A nanobody on archaeal Cas2, one mutant at a time

The surface this binder covers is a mixed one: a greasy patch with lysines and acids around its edge, and beside it the chain's tail, which offers an exposed tyrosine. It belongs to Cas2 from Archaea, a CRISPR-associated endoribonuclease; Cas2 proteins are best known for helping Cas1 add new spacers to CRISPR arrays. The sequence used here may be one domain of the protein.

Target, Cas2: MLTLVIYDITDDELRGRVAGFLKSKGLKRIQKSAFIGELADGDRASVEAGLRLLVRNSDRVNIQVFPLTPASYNRRSVIGVEYRYDDEGYLL

The binder is a nanobody, a single antibody domain that reaches its target mainly through three loops, CDR1 to CDR3. Residues are numbered straight along each chain, not by an antibody scheme.

Starting nanobody: QVQLVESGGGLVQAGGSLRLSCAASGSILIISAVGWYRQAPGKQRELVAAIGSSGRTNYADSVKGRFTLSRDNAKNTVYLQMNSLKPEDTAVYYCNVRSGKDYWGQGTQVTVSS

In silico complex, binder last:
Amino acid sequence: MLTLVIYDITDDELRGRVAGFLKSKGLKRIQKSAFIGELADGDRASVEAGLRLLVRNSDRVNIQVFPLTPASYNRRSVIGVEYRYDDEGYLL
Amino acid sequence: QVQLVESGGGLVQAGGSLRLSCAASGSILIISAVGWYRQAPGKQRELVAAIGSSGRTNYADSVKGRFTLSRDNAKNTVYLQMNSLKPEDTAVYYCNVRSGKDYWGQGTQVTVSS
Repeated sequence: MLTLVIYDITDDELRGRVAGFLKSKGLKRIQKSAFIGELADGDRASVEAGLRLLVRNSDRVNIQVFPLTPASYNRRSVIGVEYRYDDEGYLL
Repeated sequence: QVQLVESGGGLVQAGGSLRLSCAASGSILIISAVGWYRQAPGKQRELVAAIGSSGRTNYADSVKGRFTLSRDNAKNTVYLQMNSLKPEDTAVYYCNVRSGKDYWGQGTQVTVSS
């Protein structure tokens, strides 16, 4: 299932660790504090457990995890400058 | 687990056209960049075309103007339209997705006869 993770984290080092963790789980950054990925239910549970562990000693954290349908994602509008955080790694 | 399947290969005379498809399980193609590679016998696999998650395309010089990538997110499919085919285009064609690691299909054979 498509899974959107958004967060607001005050501490810069913790915010970096959360972003690194989400990337290591195969999620792709779509904004500074927003990631999306295709996750099975077990992988989503693992991601949520890891996030709880990472932030357990902070009270300046909000993380929200949303399931999305393909249709809801495909119907999104992008306004403003298009972010290209995904790894386009294809050199031609 | 991501599964990719290429289709649309075959035998065609020089100057002909083929359309290759890359289909995936789940929704990974909607959020990912896709690369098309080819490998001729005795040669290294080479990247020939790529489409970004935003739909931006890029092509190797050897296929520029003849090959066109497109994306159909409703069908979770990427297409490679190959026109003006040459014998030098003969190869197995693979789609690739990078999402934490590389995912490859099994390939589809394209044979261009003179």

Every structure and every verdict on binding below is computed; nothing here was measured in a lab.

In the starting model, CDR1 covers the greasy patch. I30 rests on the target's P70 and Y73, I31 reaches L2, I36, G37 and Y73, and S27 sits against L2. The target's Y90 is held by A33, Y37, L47, A50, N96 and R98, with L47 also touching L92. Hydrogen bonds tie I31's backbone and S53 to K28, G35's backbone and N96 to Y90, R98 to the backbone of G89, and S99 to the backbone of G26. One awkward spot is R56, which lies near the target's R84, positive beside positive. Each mutant below is compared with the working design, which at first is this starting sequence.

The first mutant combines I28P, G52Y, N58D and R98G. I28, G52 and N58 sit at the fringe, near the target's E38, E88 and L92 respectively. R98 does more, bonding to the backbone of G89 and lying against Y90. The mutant is predicted to impair binding, and the model finds no placement it trusts. Losing R98's side chain, and with it two contacts, may be part of the reason. The working design stays as it was.

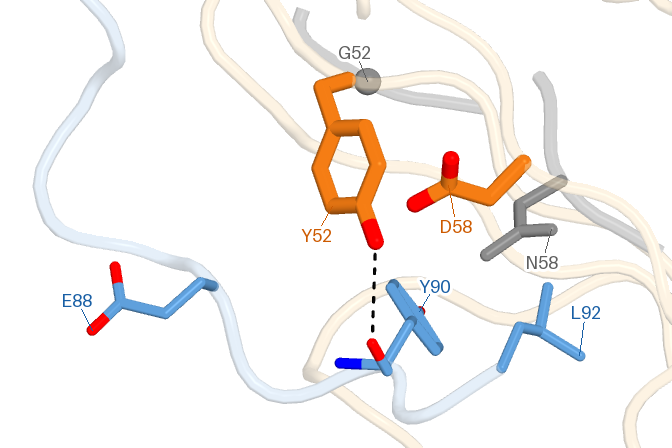
G52Y and N58D in close-up, with the old side chains in gray, the new ones in orange and the target's E88, Y90 and L92 in blue. Only one of the repeated predictions is pictured each time, with dashes for its possible hydrogen bonds; some don't hold up in repeat predictions, and the text doesn't count them.

Next come S27D, I30V, G35Y and S54A. S27 touches L2, I30 covers P70 and Y73, G35 bonds to Y90 through its backbone, and S54 sits at the edge of E82. The modelled interface deteriorates badly, with no dependable pose left to read. A charged aspartate beside greasy L2 is a likely irritant, though four changes came together. The starting design remains the reference.

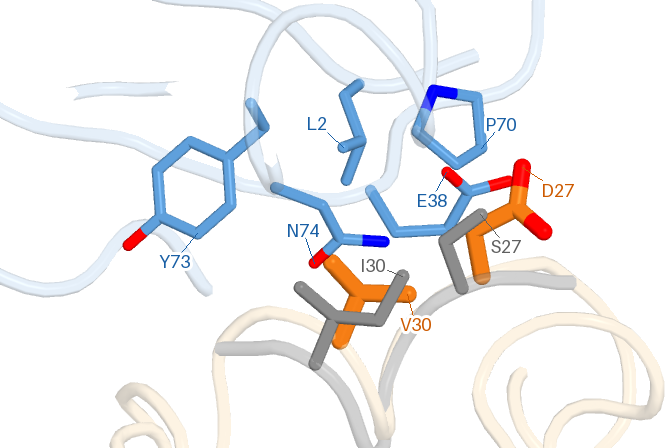
S27D and I30V, shown with the target's L2, E38, P70, Y73 and N74.

Another mutant carries I30M, S54T, Y59R and G100Y. I30 is the residue on P70 and Y73; S54, Y59 and G100 only graze E82, L92 and G26. The result is a predicted loss, and the binder shifts on the surface. Y100 now spreads over L2, I36, E38, P70 and Y73, while M30 has no lasting contact. I31 gives up L2, I36 and K28 for R76, and S99 and Y103 form new hydrogen bonds to N74. T54 settles against E82, and R59 stays marginal. It seems that the large aromatic ring claims the greasy patch that CDR1 had occupied. The mutations are dropped.

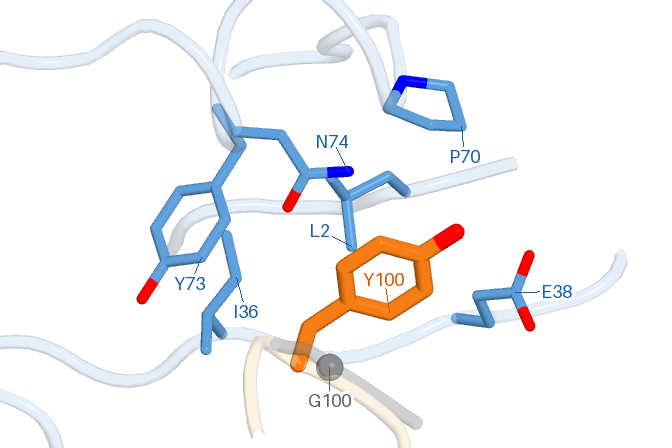
G100Y, with the old binder laid onto the new pose, beside the target's L2, I36, E38, P70, Y73 and N74.

I28L, N58W, V97E and S99T make up the following mutant. I28, N58 and V97 lie at the margins of E38, L92 and Y90, while S99 bonds to the backbone of G26. Binding is predicted to suffer heavily, again without a reliable pose. V97E puts a charge where a greasy side chain was, which may hurt, but the contacts cannot single it out. The working design is unchanged.

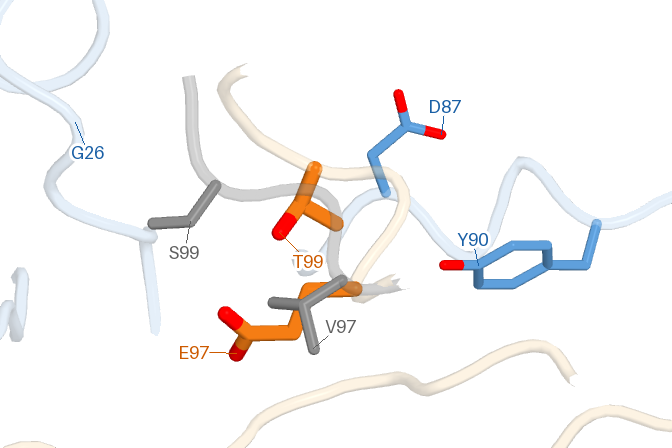
V97E and S99T, laid onto the earlier design's pose, near the target's G26, D87 and Y90.

S27D returns in new company, with S32N, A33V and S53T. S27 rests on L2, S32 has no steady contact, A33 lies against Y90, and S53 bonds to K28. This mutant is predicted to diminish binding severely, and its pose cannot be trusted. The charge beside L2 is a suspect once more, but it has not been tested alone. Nothing is carried forward.

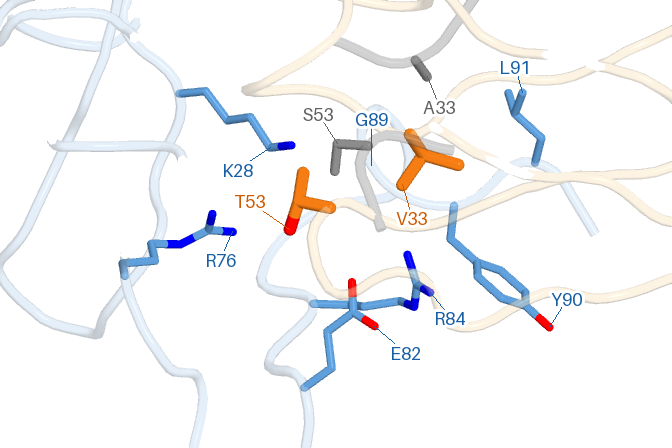
A33V and S53T, with the target's K28, R76, E82, R84, G89, Y90 and L91.

Then there is L29G, G52F, S54N and N58S. L29 does not touch the target; G52, S54 and N58 skirt E88, E82 and L92. The predicted loss is large, and no placement is dependable. With such slight contacts at the outset, the interface does not explain the drop. The starting sequence is still the working design.

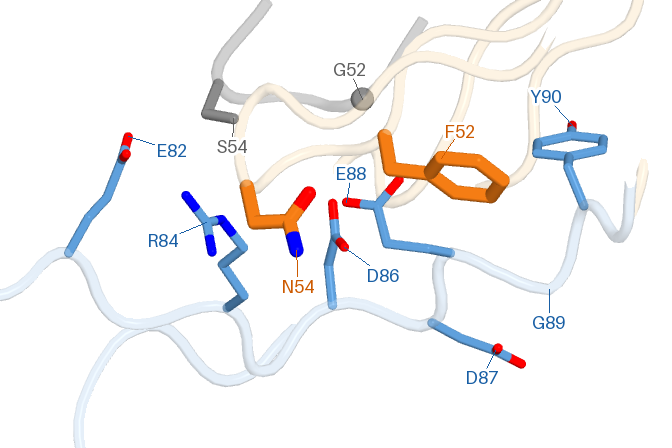
G52F and S54N, laid onto the earlier design's pose, near the target's E82, R84, D86, D87, E88, G89 and Y90.

The next pair is G26N and G100K. Both glycines sit at the rim, one near the target's E38 and the other near G26. The modelled interface improves. N26 now lies against E38, K100 reaches K25 and G26, and the backbone of the binder's N73 bonds to the target's N74, although S99 loses its bond to G26. A polar asparagine beside a charged glutamate is a sensible match; K100 beside K25, two positive charges, is harder to credit. Both mutations enter the working design.

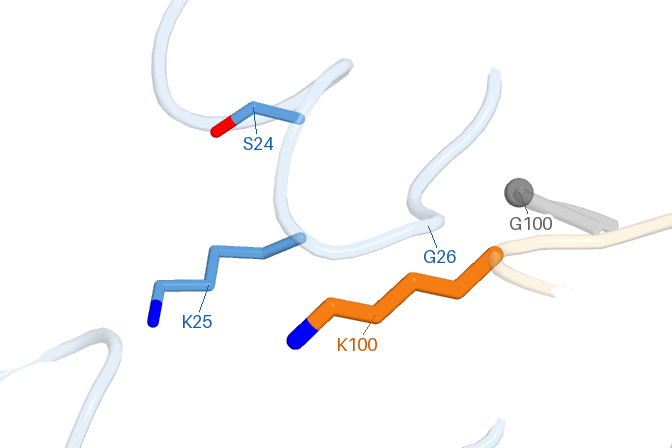
G100K, with the target's S24, K25 and G26.

On that new background come S54N, R98K, K100E and D102S. S54 grazes E82, R98 lies on Y90, K100 touches K25 and G26, and D102 has no steady contact. This mutant is predicted to boost binding. N54 settles against E82, K98 keeps Y90 and bonds to the backbone of G89, E100 stays on K25, and S102 remains uninvolved. E100 plausibly helps by setting a negative charge beside a positive one, but the four changes cannot be separated. All four are kept.

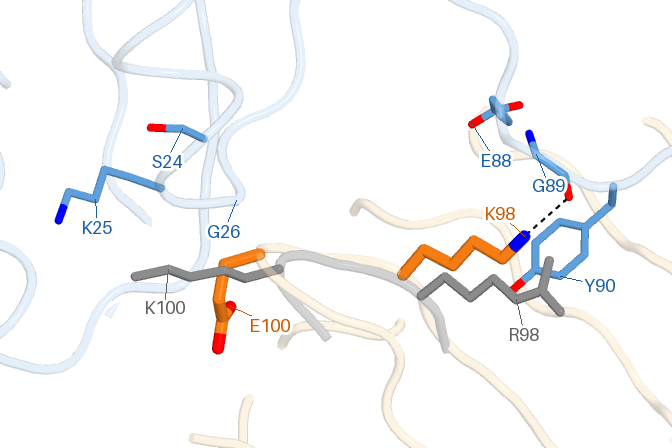
R98K and K100E, with the target's S24, K25, G26, E88, G89 and Y90.

K98F and S99G follow. K98 holds the backbone of G89 and the ring of Y90, while S99 is only near G26. Binding is predicted to be strongly impaired. F98 still stacks up against Y90 but has no bond to G89, and G99 touches nothing steadily. Nearby, A33 loses E88, while G35 and Y37 lose their links to Y90. Phenylalanine can replace lysine's greasy contact but not its polar one, which fits the loss. The working design keeps K98 and S99.

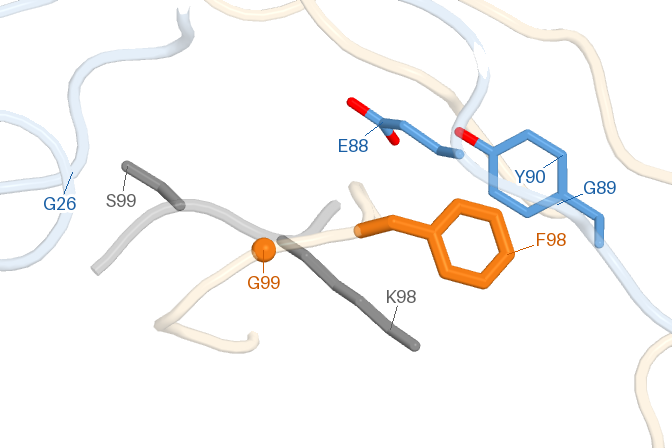
K98F and S99G, with the target's G26, E88, G89 and Y90.

A further mutant has G35A and N54T. G35's backbone bonds to Y90, and N54 lies against E82. It is predicted to impair binding. T54 does well locally, adding a hydrogen bond to E82, and A35 touches Y90 but without the backbone bond. I31 and S53 both lose their bonds to K28, K98's backbone picks one up, and R56 moves against R84. That last contact sets two positive charges together, a probable cost. Both mutations are set aside.

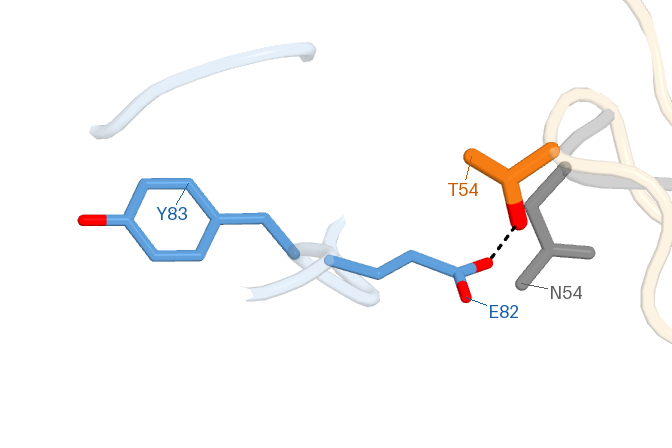
N54T beside the target's E82 and Y83.

G35T comes with G52A. G35 again supplies the backbone bond to Y90, and G52 skims E88. The modelled interface deteriorates sharply. T35 has only a marginal contact with G89, and although A52 reaches Y90, Y37 and L47 both let go of that ring and S53 loses K28. Extra bulk at position 35 may disturb the grip on Y90. The working design does not change.

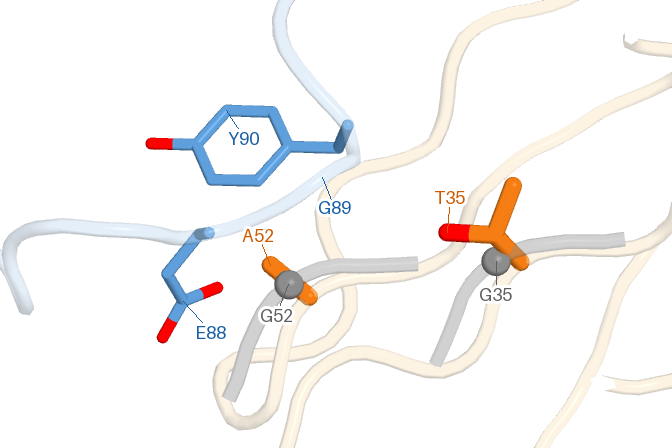
G35T and G52A, with the target's E88, G89 and Y90.

The following mutant carries I31V, G52A, S53A and Y59F. I31 covers L2, I36, G37 and Y73 and bonds to K28 through its backbone; S53 bonds to K28 and E88; G52 and Y59 are marginal, near E88 and L92. There is a predicted gain. V31 keeps L2, I36 and Y73, A52 and A53 have no steady contact, and F59 stays marginal. Backbone bonds from A33 to E88 and from K98 to K28 appear, S27 reaches P70, and G35's bond to Y90 goes. The new bonds may make up for those S53 gave. All four mutations join the working design, G52A included, despite its part in the previous mutant.

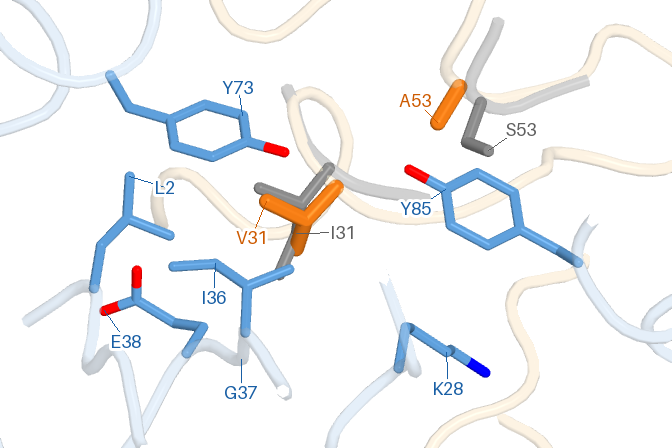
I31V and S53A, with the target's L2, K28, I36, G37, E38, Y73 and Y85.

N26G and E100G are tried together. N26 lies against E38, and E100 against K25. Binding is predicted to fall steeply. Both glycines are left with only passing contacts, G26 near E38 and G100 near the target's G26, although G35 regains its backbone bond to Y90. Removing two polar side chains from charged partners is the likely cause, with the share of each unknown. N26 and E100 stay.

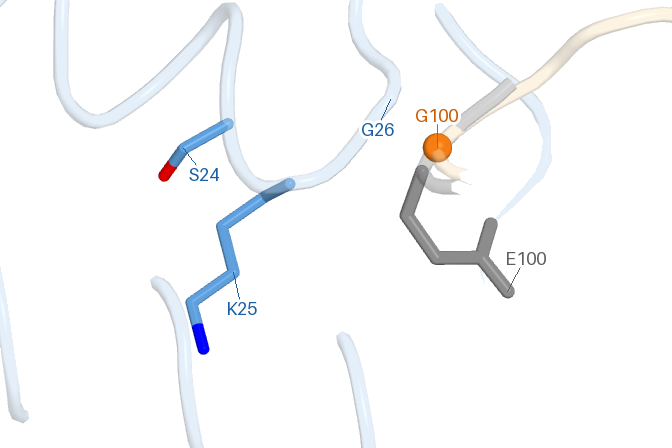
E100G, with the target's S24, K25 and G26.

Now G35A, A53Q, N54D and S99N. G35 is marginal to Y90, A53 touches nothing steadily, N54 bonds to E82, and S99 skims G26 and K28. The mutant is predicted to damage binding greatly. A35 meets Y90, Q53 reaches K28 and Y85, N99 touches G26, and K98's backbone bonds to Y90. Yet S27 loses P70, I28 loses E38, and A33 loses its bond to E88. D54 faces E82, negative against negative, which probably counts against it. None of the four is adopted.

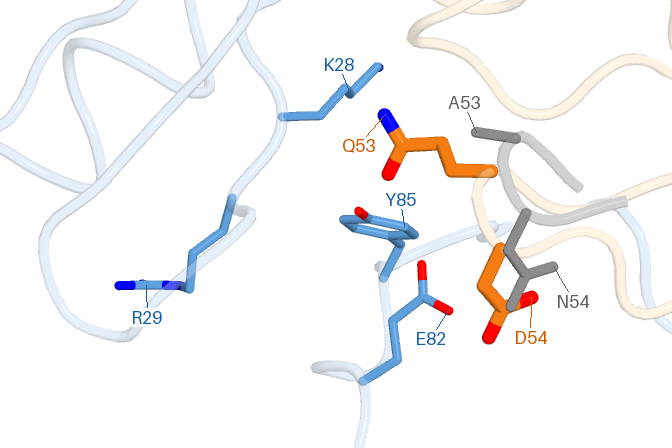
A53Q and N54D, with the target's K28, R29, E82 and Y85.

V31I and A50V are both small changes in greasy bulk. V31 covers L2, I36 and Y73, and A50 sits on Y90. Predicted binding is essentially unchanged. I31 adds G37 and V50 adds L92, with the old contacts kept. The extra greasy surface is evidently tolerated but brings no visible benefit. The working design keeps V31 and A50.

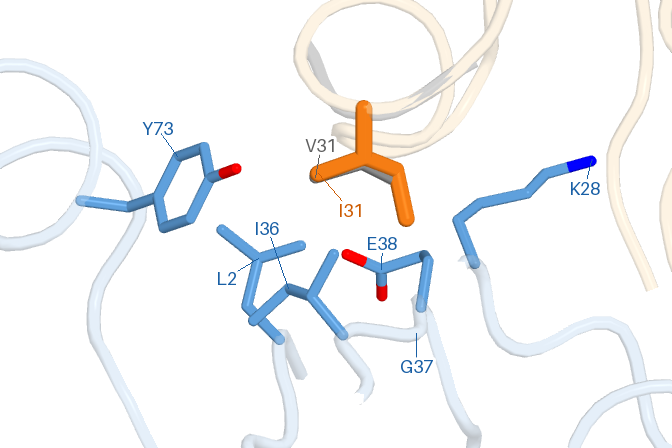
V31I, with the target's L2, K28, I36, G37, E38 and Y73.

N26Y, S27Q, A50R and E100D form another mutant. N26 touches E38, S27 touches L2 and P70, A50 rests on Y90, and E100 lies against K25. A large predicted loss follows, and the pose is no longer dependable. Arginine is far bulkier than the alanine beside Y90, and charged too, so A50R may well contribute. All four mutations are discarded.

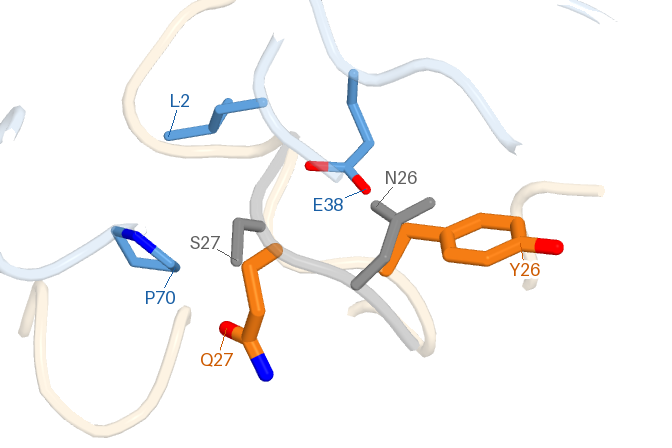
N26Y and S27Q, laid onto the earlier design's pose, near the target's L2, E38 and P70.

N26G reappears with F59Y, K101R and S102D. N26 lies on E38, F59 is marginal to L92, and K101 and S102 have no steady contact. The mutant is predicted to diminish binding. G26 keeps only a passing contact with E38, while positions 59, 101 and 102 behave as before. S27 loses P70, and K98 swaps its bond to G89's backbone for simple contact. The weaker hold on E38 is a reasonable suspect. N26 remains in the working design.

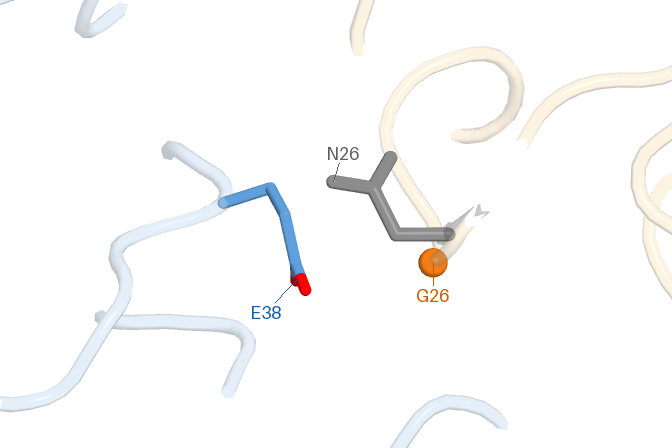
N26G beside the target's E38.

S27G, S32F, G35Y and K98Q come next. S27 touches L2 and P70, S32 and G35 are marginal, and K98 bonds to K28 through its backbone and to the backbone of G89 through its side chain, while lying on Y90. Predicted binding drops severely, with no credible placement. Glutamine is polar but lacks lysine's charge and length, which may matter here; the other three changes blur the reading. The working design holds.

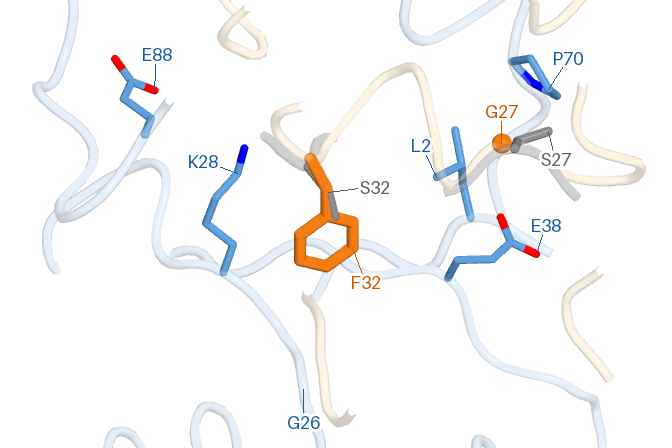
S27G and S32F, with the target's L2, G26, K28, E38, P70 and E88.

One more mutant has S27F, V34T, G35I and F59N. S27 again sits on L2 and P70, while V34 and G35 skim Y90 and F59 skims L92. The modelled interface is badly weakened and the pose unreliable. Bulky side chains at 27 and 35 may be too large for their places, but the contacts cannot confirm it. None of these mutations is kept.

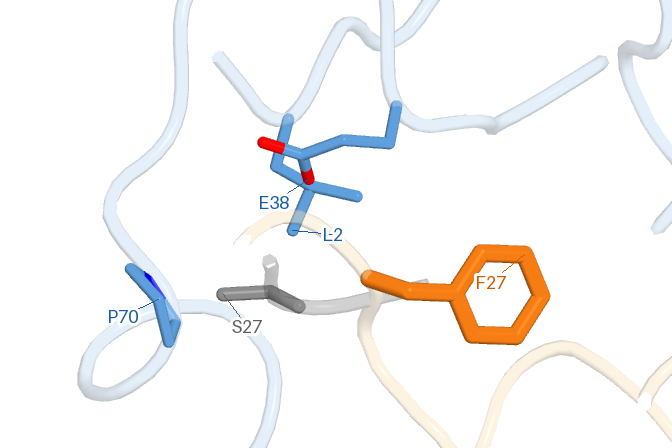
S27F, with the target's L2, E38 and P70.

The best design overall is therefore the one with G26N, I31V, G52A, S53A, S54N, Y59F, R98K, G100E and D102S, predicted to bind far better than the start.

Best design: QVQLVESGGGLVQAGGSLRLSCAASNSILIVSAVGWYRQAPGKQRELVAAIAANGRTNFADSVKGRFTLSRDNAKNTVYLQMNSLKPEDTAVYYCNVKSEKSYWGQGTQVTVSS

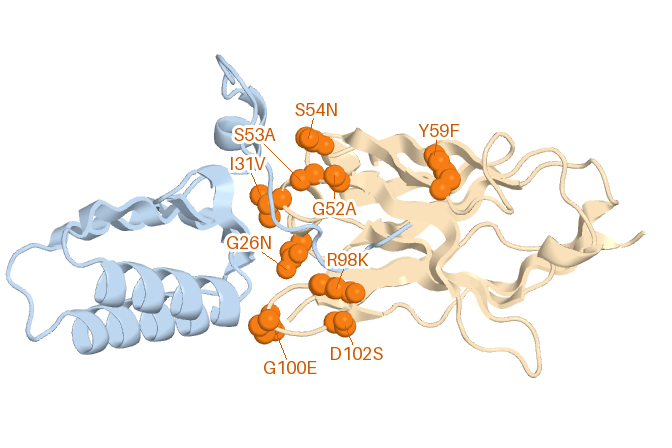
The whole complex, with the target in pale blue, the binder in pale orange and the side chains that differ from the start as orange spheres.

What does this target want from a binder? The predictions favor a greasy CDR1 over L2, I36, P70 and Y73. I30 and a valine or isoleucine at 31 fill that role, and valine and methionine at 30 appeared only in mutants that lost ground. Serine suits position 27, where aspartate, glutamine, glycine and phenylalanine all came with losses.

Y90 calls for a cradle of Y37, L47, A50 and N96. Position 50 accepts valine, while arginine there came with a large loss. Position 35 is best left as glycine, since alanine, threonine, tyrosine and isoleucine all arrived in weaker mutants. At 98, a long, positively charged side chain that can reach both G89's backbone and Y90 looks best; glycine, phenylalanine and glutamine all accompanied losses.

Around the rim, the predictions favor polar or complementary partners: N26 for E38, N54 for E82 and E100 for K25. Things to avoid are a negative charge facing E82, a large aromatic at 100 that competes for the greasy patch, and glycine at 26 once asparagine is in place. Most of these mutations were tried in groups, so each lesson is a well-supported suspicion at best, and a single-mutation test would be the fairest next check.